Side-chain replacements in a nanobody modelled against a cyclophilin-like fold protein

The starting design was a nanobody of 114 residues, modelled with its three CDR loops and part of its framework lying against a bacterial cyclophilin-like fold protein, or possibly one domain of it. All structures and binding outcomes here were computed, with predicted interfaces standing in for measurement.

Target sequence: MPDTVRLSIDYQTFEIALYDNATTRAMCAALPQTIAMTRWGGEYYGSFSTRIAVDSDRRSDFQPGEVALWPAGNAFCIFFGPTPVSTGETPRMASPGVAIGKIAGDIEALHEMDDDIVATLSK

Starting nanobody: QVQLQESGGGLVQAGGSLRLSCAASGSSDVLKNMGWYRQAPGKQREFVAISLGGITVYAGSVKGRFTISRDNAKNTVYLQMNSLEPEDTAVYYCNVQYKSRQYWGQGTQVTVSA

Numbering is sequential along each chain. Binder Asn33 in CDR1 and Ile50, Leu52 and Ile55 in CDR2 covered an aromatic patch formed by target Trp40, Tyr45 and Trp70. CDR3 ran past target Arg39 and Asp115, while framework Tyr37 and Phe47 met target Pro84 and Val85. Each mutant was compared with the parent sequence, meaning the best design up to that point.

The first mutant changed isoleucine 55 to proline and serine 100 to isoleucine. Ile55 had rested against target Trp70 and Ala72, and Ser100 in CDR3 had touched target Arg39 and hydrogen-bonded to Asp115. In short, the prediction was worse binding. Pro55 kept the same neighbours, but Ile100 met Asp115 without hydrogen bonds. That loss, or proline's constraint on the backbone, may have been responsible.

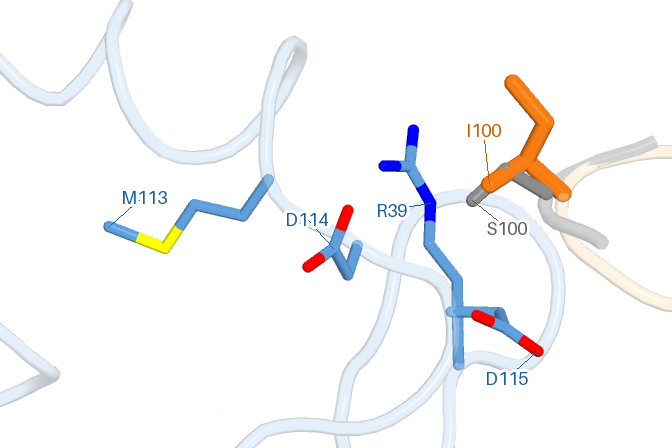
Serine 100 to isoleucine near target Arg39 and Asp115, with the old side chain gray, the new one orange and target residues blue. The close-ups each come from a single predicted structure, whose polar contacts are dashed; some don't hold up in repeat predictions, and the text doesn't count them.

Glutamine 97 to serine replaced a CDR3 residue that lay against target Arg39 and Trp40 and hydrogen-bonded to the Gly41 backbone. Relative to the parent sequence, it was likely beneficial for binding, and it was carried forward. Ser97 only grazed the target, while binder Tyr37 gained contact with target Val85 and binder Val57 with target Trp70. A smaller side chain may have let the surrounding surfaces settle together.

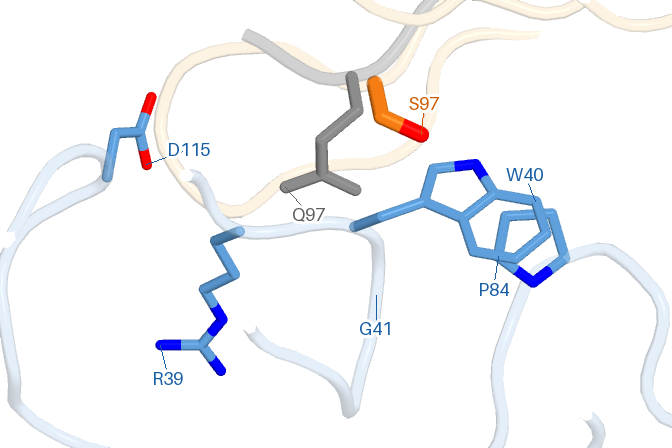
Glutamine 97 to serine near target Arg39, Trp40 and Gly41.

Lysine 99 to asparagine was combined with serine 100 to lysine. Both CDR3 residues had hydrogen-bonded to target Asp115 through their backbones, and Ser100 also touched target Arg39. With these replacements, the nanobody became a tighter binder in the model, and both were kept. The backbone bonds and Arg39 contact persisted, although the serine's additional bond to Asp115 disappeared. The contacts did not explain the gain.

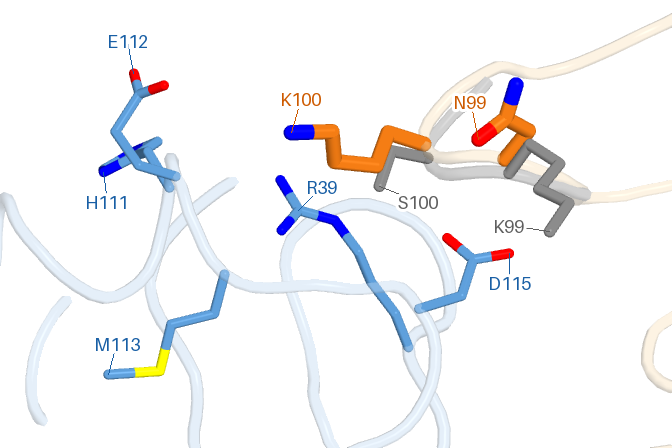
Lysine 99 to asparagine and serine 100 to lysine near target Arg39 and Asp115.

Another mutant paired asparagine 33 to glutamate with serine 97 to phenylalanine. Asn33 had contacted target Trp40 and hydrogen-bonded to Tyr45 and the Arg39 backbone, whereas Ser97 made only glancing contact. The upshot was likely worse binding. Glu33 lost the Arg39 bond, Phe97 pressed against target Arg39, Trp40 and Gly41, and binder Lys32 lost its salt bridge to target Asp116. Glutamate normally cannot donate a hydrogen bond as asparagine does, though crowding at 97 could also have contributed.

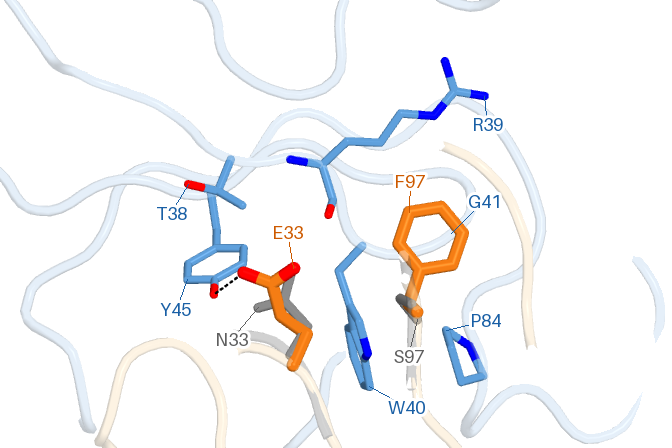
Asparagine 33 to glutamate and serine 97 to phenylalanine near target Arg39, Trp40 and Tyr45.

Asparagine 33 to tryptophan was introduced with tyrosine 98 to lysine. Asn33 had bonded to target Arg39 and Tyr45, while Tyr98 in CDR3 just brushed target Asp115. The pair was predicted to be highly detrimental to binding. No reliable bound arrangement emerged, so new contacts could not be assigned. Tryptophan may have been too large for the asparagine's site.

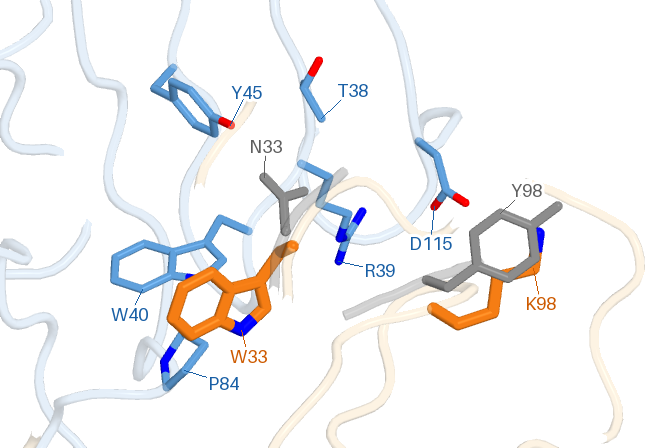
Asparagine 33 to tryptophan and tyrosine 98 to lysine, shown with target Arg39, Trp40, Tyr45 and Asp115.

Lysine 32 to arginine altered a CDR1 residue that touched target Thr38 and formed a salt bridge with Asp116. Once it was introduced, the nanobody was predicted to bind neither more tightly nor more weakly, and the parent sequence was retained. Arg32 reproduced both interactions, suggesting that the two long cations were interchangeable here.

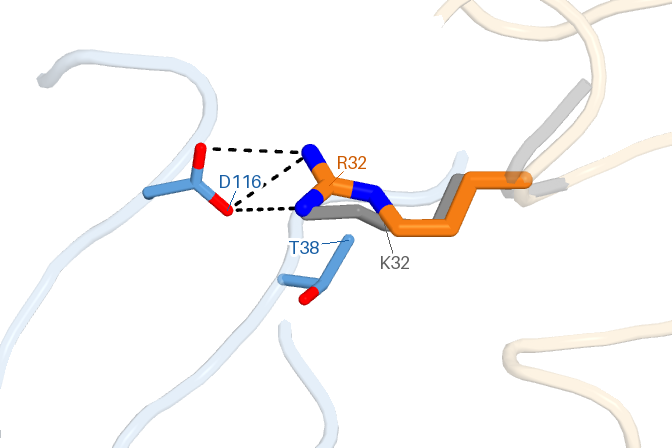
Lysine 32 to arginine near target Thr38 and Asp116.

Leucine 52 to arginine accompanied asparagine 95 to methionine. Leu52 had sat against target Trp40, Tyr45 and Trp70, and Asn95 in CDR3 had skimmed target Pro84. The computed result was much worse binding. Arg52 kept the aromatic contacts and added a salt bridge to target Glu43, while Met95 leaned on Pro84. The cost of burying a charge among aromatic rings may have outweighed these additions.

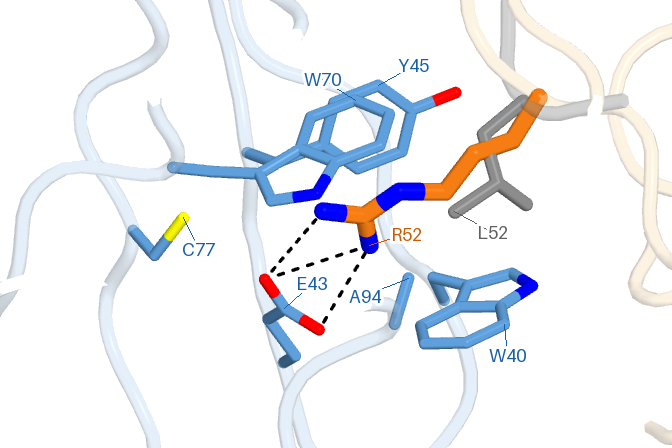
Leucine 52 to arginine near target Trp40, Glu43, Tyr45 and Trp70.

Isoleucine 55 to methionine was tested with lysine 100 to histidine. Ile55 had contacted target Trp70, Ala72 and Gly73, and Lys100 had met target Arg39 and Asp115. Against the parent sequence, the combination was likely very harmful to binding. Met55 lost Ala72, and His100 added a hydrogen bond to the target Met113 backbone. Poorer fit at 55 or lost positive charge at 100 could each have mattered.

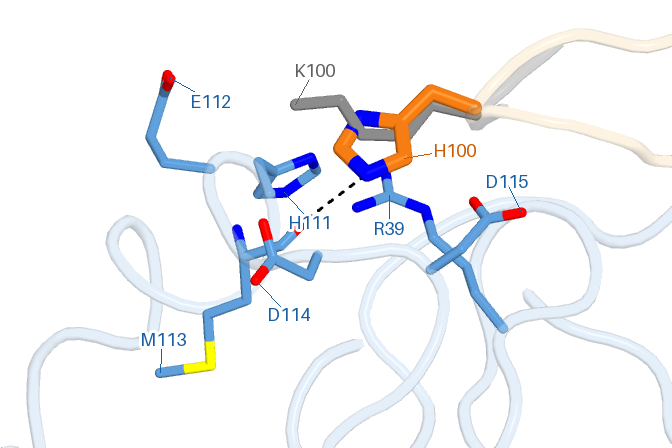
Lysine 100 to histidine near target Arg39, Met113 and Asp115.

Two CDR2 replacements came together, isoleucine 50 to tyrosine and isoleucine 55 to tryptophan. The old residues had touched target Trp40 and target Trp70, Ala72 and Gly73, respectively. The nanobody became a far weaker binder in the prediction. Both rings kept those partners and Tyr50 hydrogen-bonded to Trp40, but binder Lys32 lost contact with target Thr38, and binder Tyr37 traded packing against target Pro84 for a hydrogen bond. The added bulk probably shifted the interface.

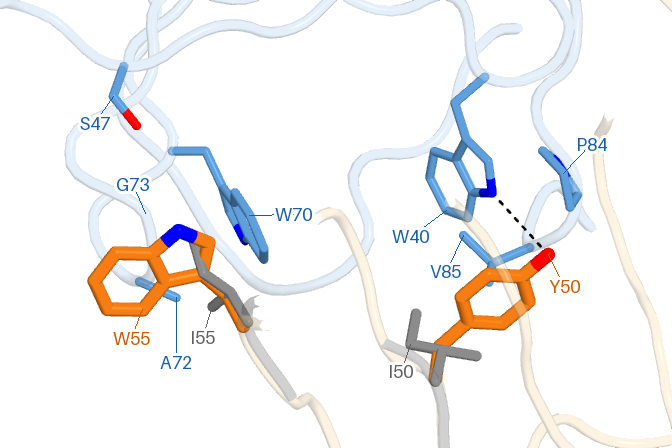
Isoleucine 50 to tyrosine and isoleucine 55 to tryptophan near target Trp40, Trp70 and Ala72.

Serine 97 to histidine was paired with asparagine 99 to histidine. Ser97 had lightly touched target Trp40, Gly41 and Pro84, and the Asn99 backbone had bonded to target Asp115. In brief, much worse binding was expected. His97 restored the contacts of the original glutamine, and His99 added a bond to Asp115, but binder Lys100 came close to the like-charged target Arg39. The result was consistent with limited room at 97, without isolating that position.

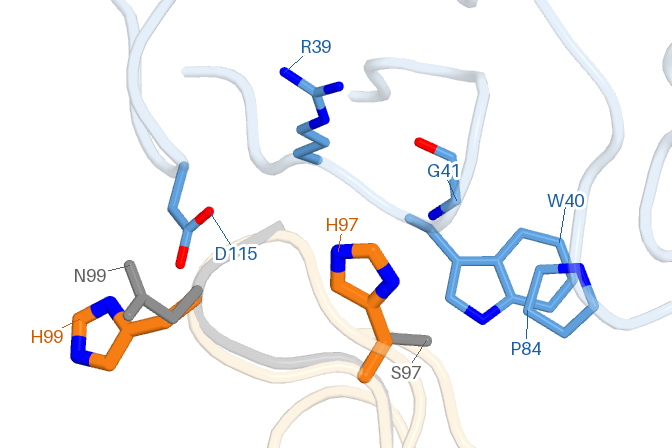
Serine 97 to histidine and asparagine 99 to histidine near target Arg39, Trp40, Gly41 and Asp115.

The next mutant carried isoleucine 55 to tyrosine and asparagine 99 to tyrosine. Ile55 had adjoined target Trp70, Ala72 and Gly73, and Asn99 had bonded to target Asp115. These replacements were likely detrimental to binding. The tyrosines preserved those contacts, and Tyr99 also lay against Asp115. Binder Lys100 again approached target Arg39, so charge repulsion or the larger rings may have accounted for the decline.

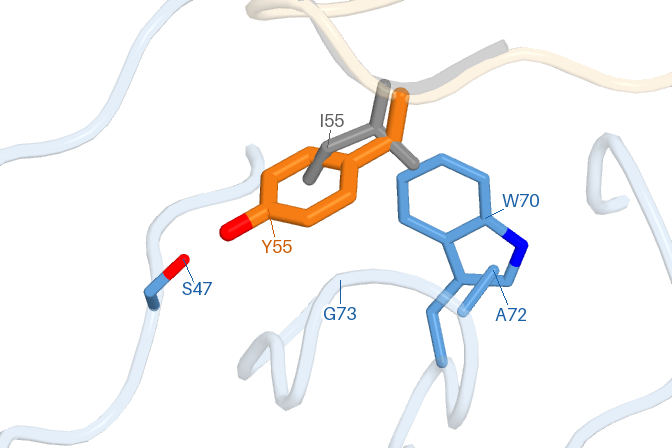
Isoleucine 55 to tyrosine near target Trp70, Ala72 and Gly73.

In CDR1, aspartate 29 to arginine was combined with lysine 32 to valine. Asp29 had no consistent target contact, while Lys32 touched target Thr38 and paired with Asp116. The nanobody became a tighter predicted binder, and this mutant became the parent sequence. Arg29 formed salt bridges with target Asp115 and Asp116, and Val32 only grazed target Thr38 and Tyr45. Exchanging an acid for a cation beside the acidic pair plausibly helped, though neither replacement was tested alone.

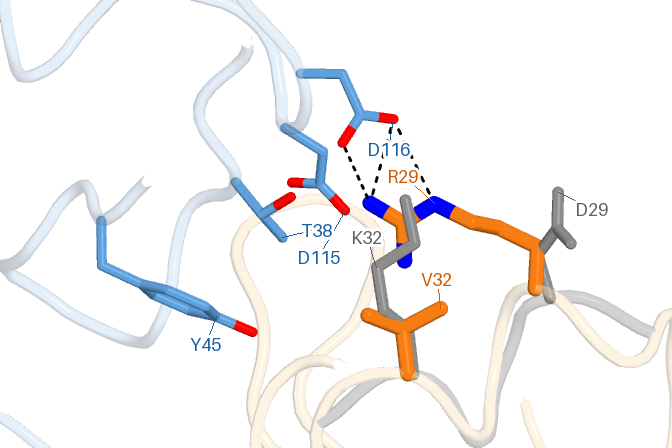
Aspartate 29 to arginine and lysine 32 to valine near target Thr38, Asp115 and Asp116.

Isoleucine 50 to histidine replaced a residue nestled against target Trp40 and Ala94. The prediction came down to much worse binding. His50 kept Trp40 but exchanged Ala94 for target Val85. As with tyrosine earlier, a flat ring bearing polar atoms seemed a poor substitute for a branched aliphatic side chain on this hydrophobic surface.

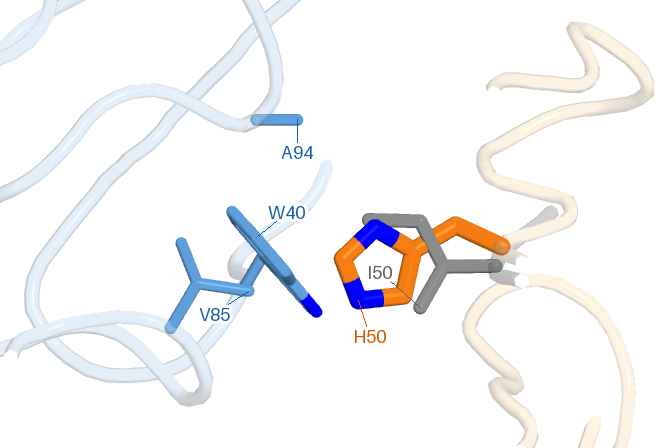
Isoleucine 50 to histidine near target Trp40, Val85 and Ala94.

Tyrosine 98 to tryptophan was made alongside asparagine 99 to arginine. Tyr98 had brushed target Asp115, to which the Asn99 backbone bonded. Compared with the parent sequence, the pair was likely unfavorable for binding. Trp98 remained peripheral, and Arg99 kept the backbone bond and lay against Asp115, but binder Arg29 lost its salt bridge to that residue. The second arginine may have crowded out the first.

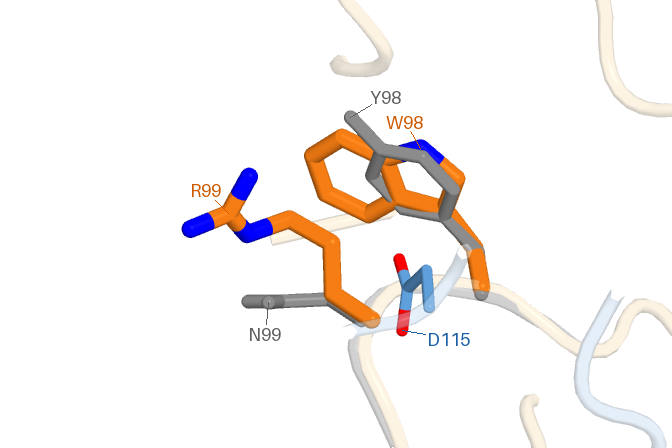
Tyrosine 98 to tryptophan and asparagine 99 to arginine near target Asp115.

Leucine 52 to lysine changed the residue seated against target Trp40, Tyr45 and Trp70. With it, the modelled nanobody became a much weaker binder. Lys52 kept those neighbours and formed a salt bridge with target Glu43, while binder Arg29 lost its bridge to target Asp115. This single replacement supported the inference that the aromatic patch tolerated charge poorly, even with an acidic partner nearby.

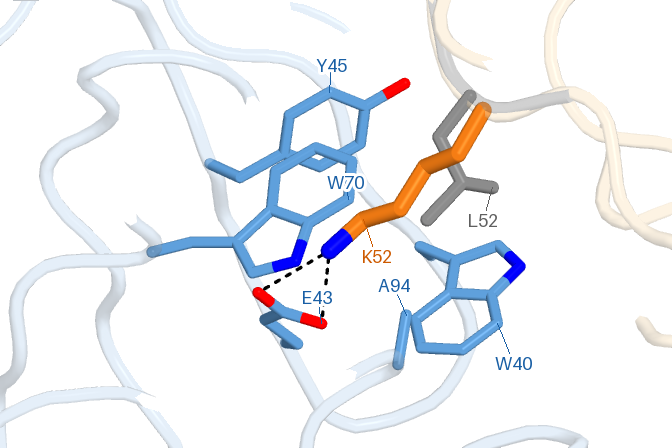
Leucine 52 to lysine near target Trp40, Glu43, Tyr45 and Trp70.

Leucine 52 to valine was coupled with lysine 100 to asparagine. Leu52 had covered the target's aromatic patch, and Lys100 had met target Arg39 and Asp115. Put briefly, binding was likely much worse. The contacts survived and Asn100 added a hydrogen bond to Arg39, but binder Arg29 no longer paired with Asp115. Valine may have filled the site less fully, or the charge at 100 may have been needed.

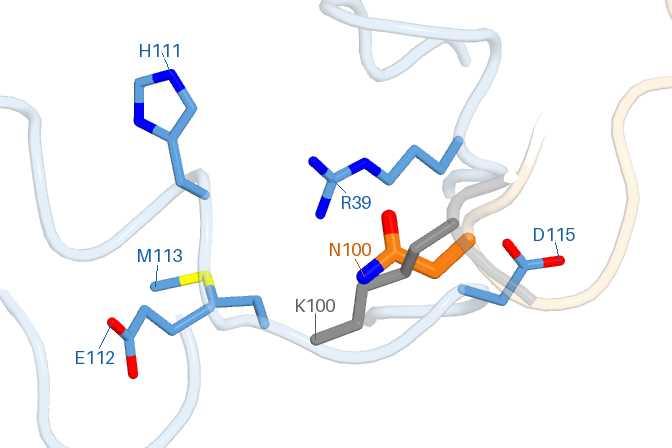
Lysine 100 to asparagine near target Arg39 and Asp115.

Asparagine 33 to serine shortened the residue that hydrogen-bonded to target Tyr45 and the Arg39 backbone. It was predicted to be strongly detrimental to binding. Ser33 bonded to target Trp40 instead, while binder Gly53 lost its backbone bond to Tyr45 and binder Arg29 its salt bridge to target Asp116. The asparagine amide apparently organized a wider network that serine could not sustain.

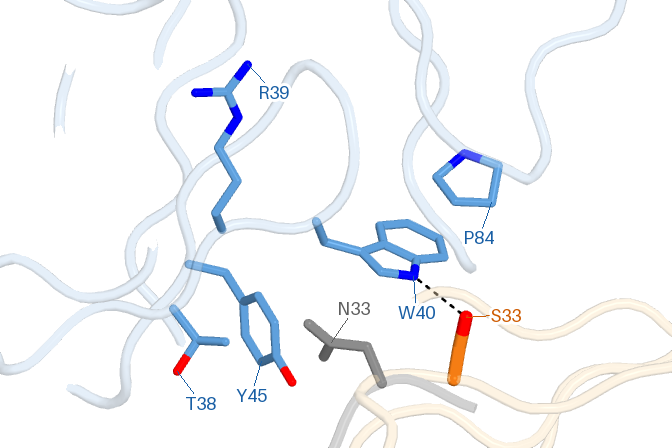
Asparagine 33 to serine near target Arg39, Trp40 and Tyr45.

Asparagine 33 to tyrosine was joined by tyrosine 98 to phenylalanine. Asn33 had bonded to target Arg39 and Tyr45, and Tyr98 had skimmed target Asp115. Once these were introduced, the nanobody was expected to be a far weaker binder. Tyr33 lay against target Trp40 and Pro84 with neither hydrogen bond, while Phe98 stayed marginal. The lost bonds were the likelier cause, in line with the serine mutant.

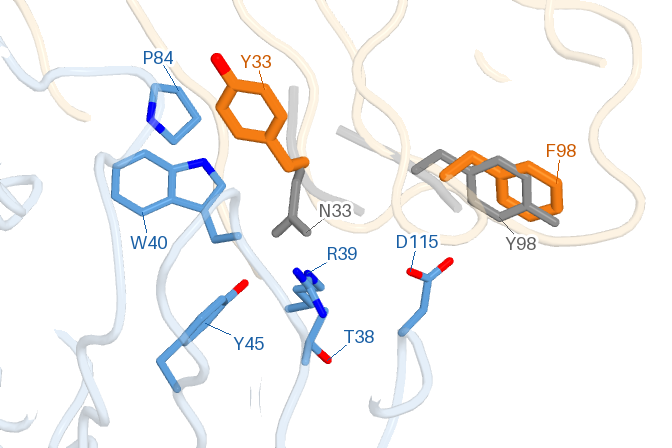
Asparagine 33 to tyrosine and tyrosine 98 to phenylalanine near target Arg39, Trp40, Tyr45 and Asp115.

The best design overall carried aspartate 29 to arginine, lysine 32 to valine, glutamine 97 to serine, lysine 99 to asparagine and serine 100 to lysine. It was predicted to bind far better than the starting design, with a confidently modelled interface.

Final nanobody: QVQLQESGGGLVQAGGSLRLSCAASGSSRVLVNMGWYRQAPGKQREFVAISLGGITVYAGSVKGRFTISRDNAKNTVYLQMNSLEPEDTAVYYCNVSYNKRQYWGQGTQVTVSA

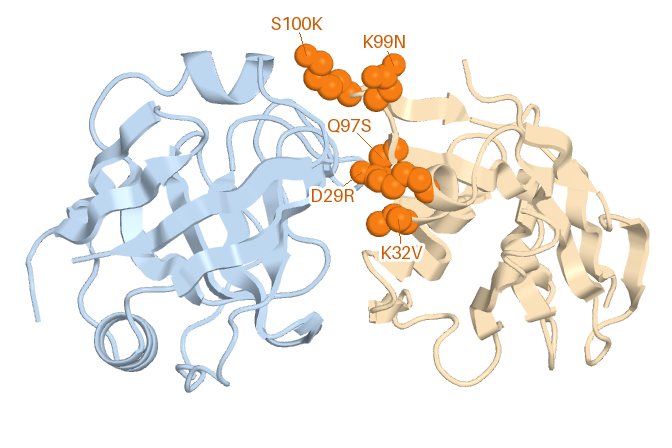
The whole final complex, with the target pale blue, the binder pale orange and side chains that differ from the start as orange spheres.

For this target, the predictions favored an aliphatic core of binder Ile50, Leu52 and Ile55 over target Trp40, Tyr45 and Trp70, flanked by binder Tyr37 and Phe47 against target Pro84 and Val85. They favored asparagine at binder position 33, bonding to target Tyr45 and the Arg39 backbone, and a small residue at 97. Toward target Asp115 and Asp116, they favored binder Arg29, tested together with Val32, and backbone hydrogen bonds from Asn99 and Lys100, also selected as a pair.

The predictions argued against charge at binder position 52, histidine at 50 and any tested substitute for Asn33. Mutants with rings at 55, 97 or 99, or without Lys100 once it was in place, also fared worse, although that evidence came from paired replacements. An added hydrogen bond or salt bridge was a poor guide to predicted binding when it came at the expense of shape or existing interactions.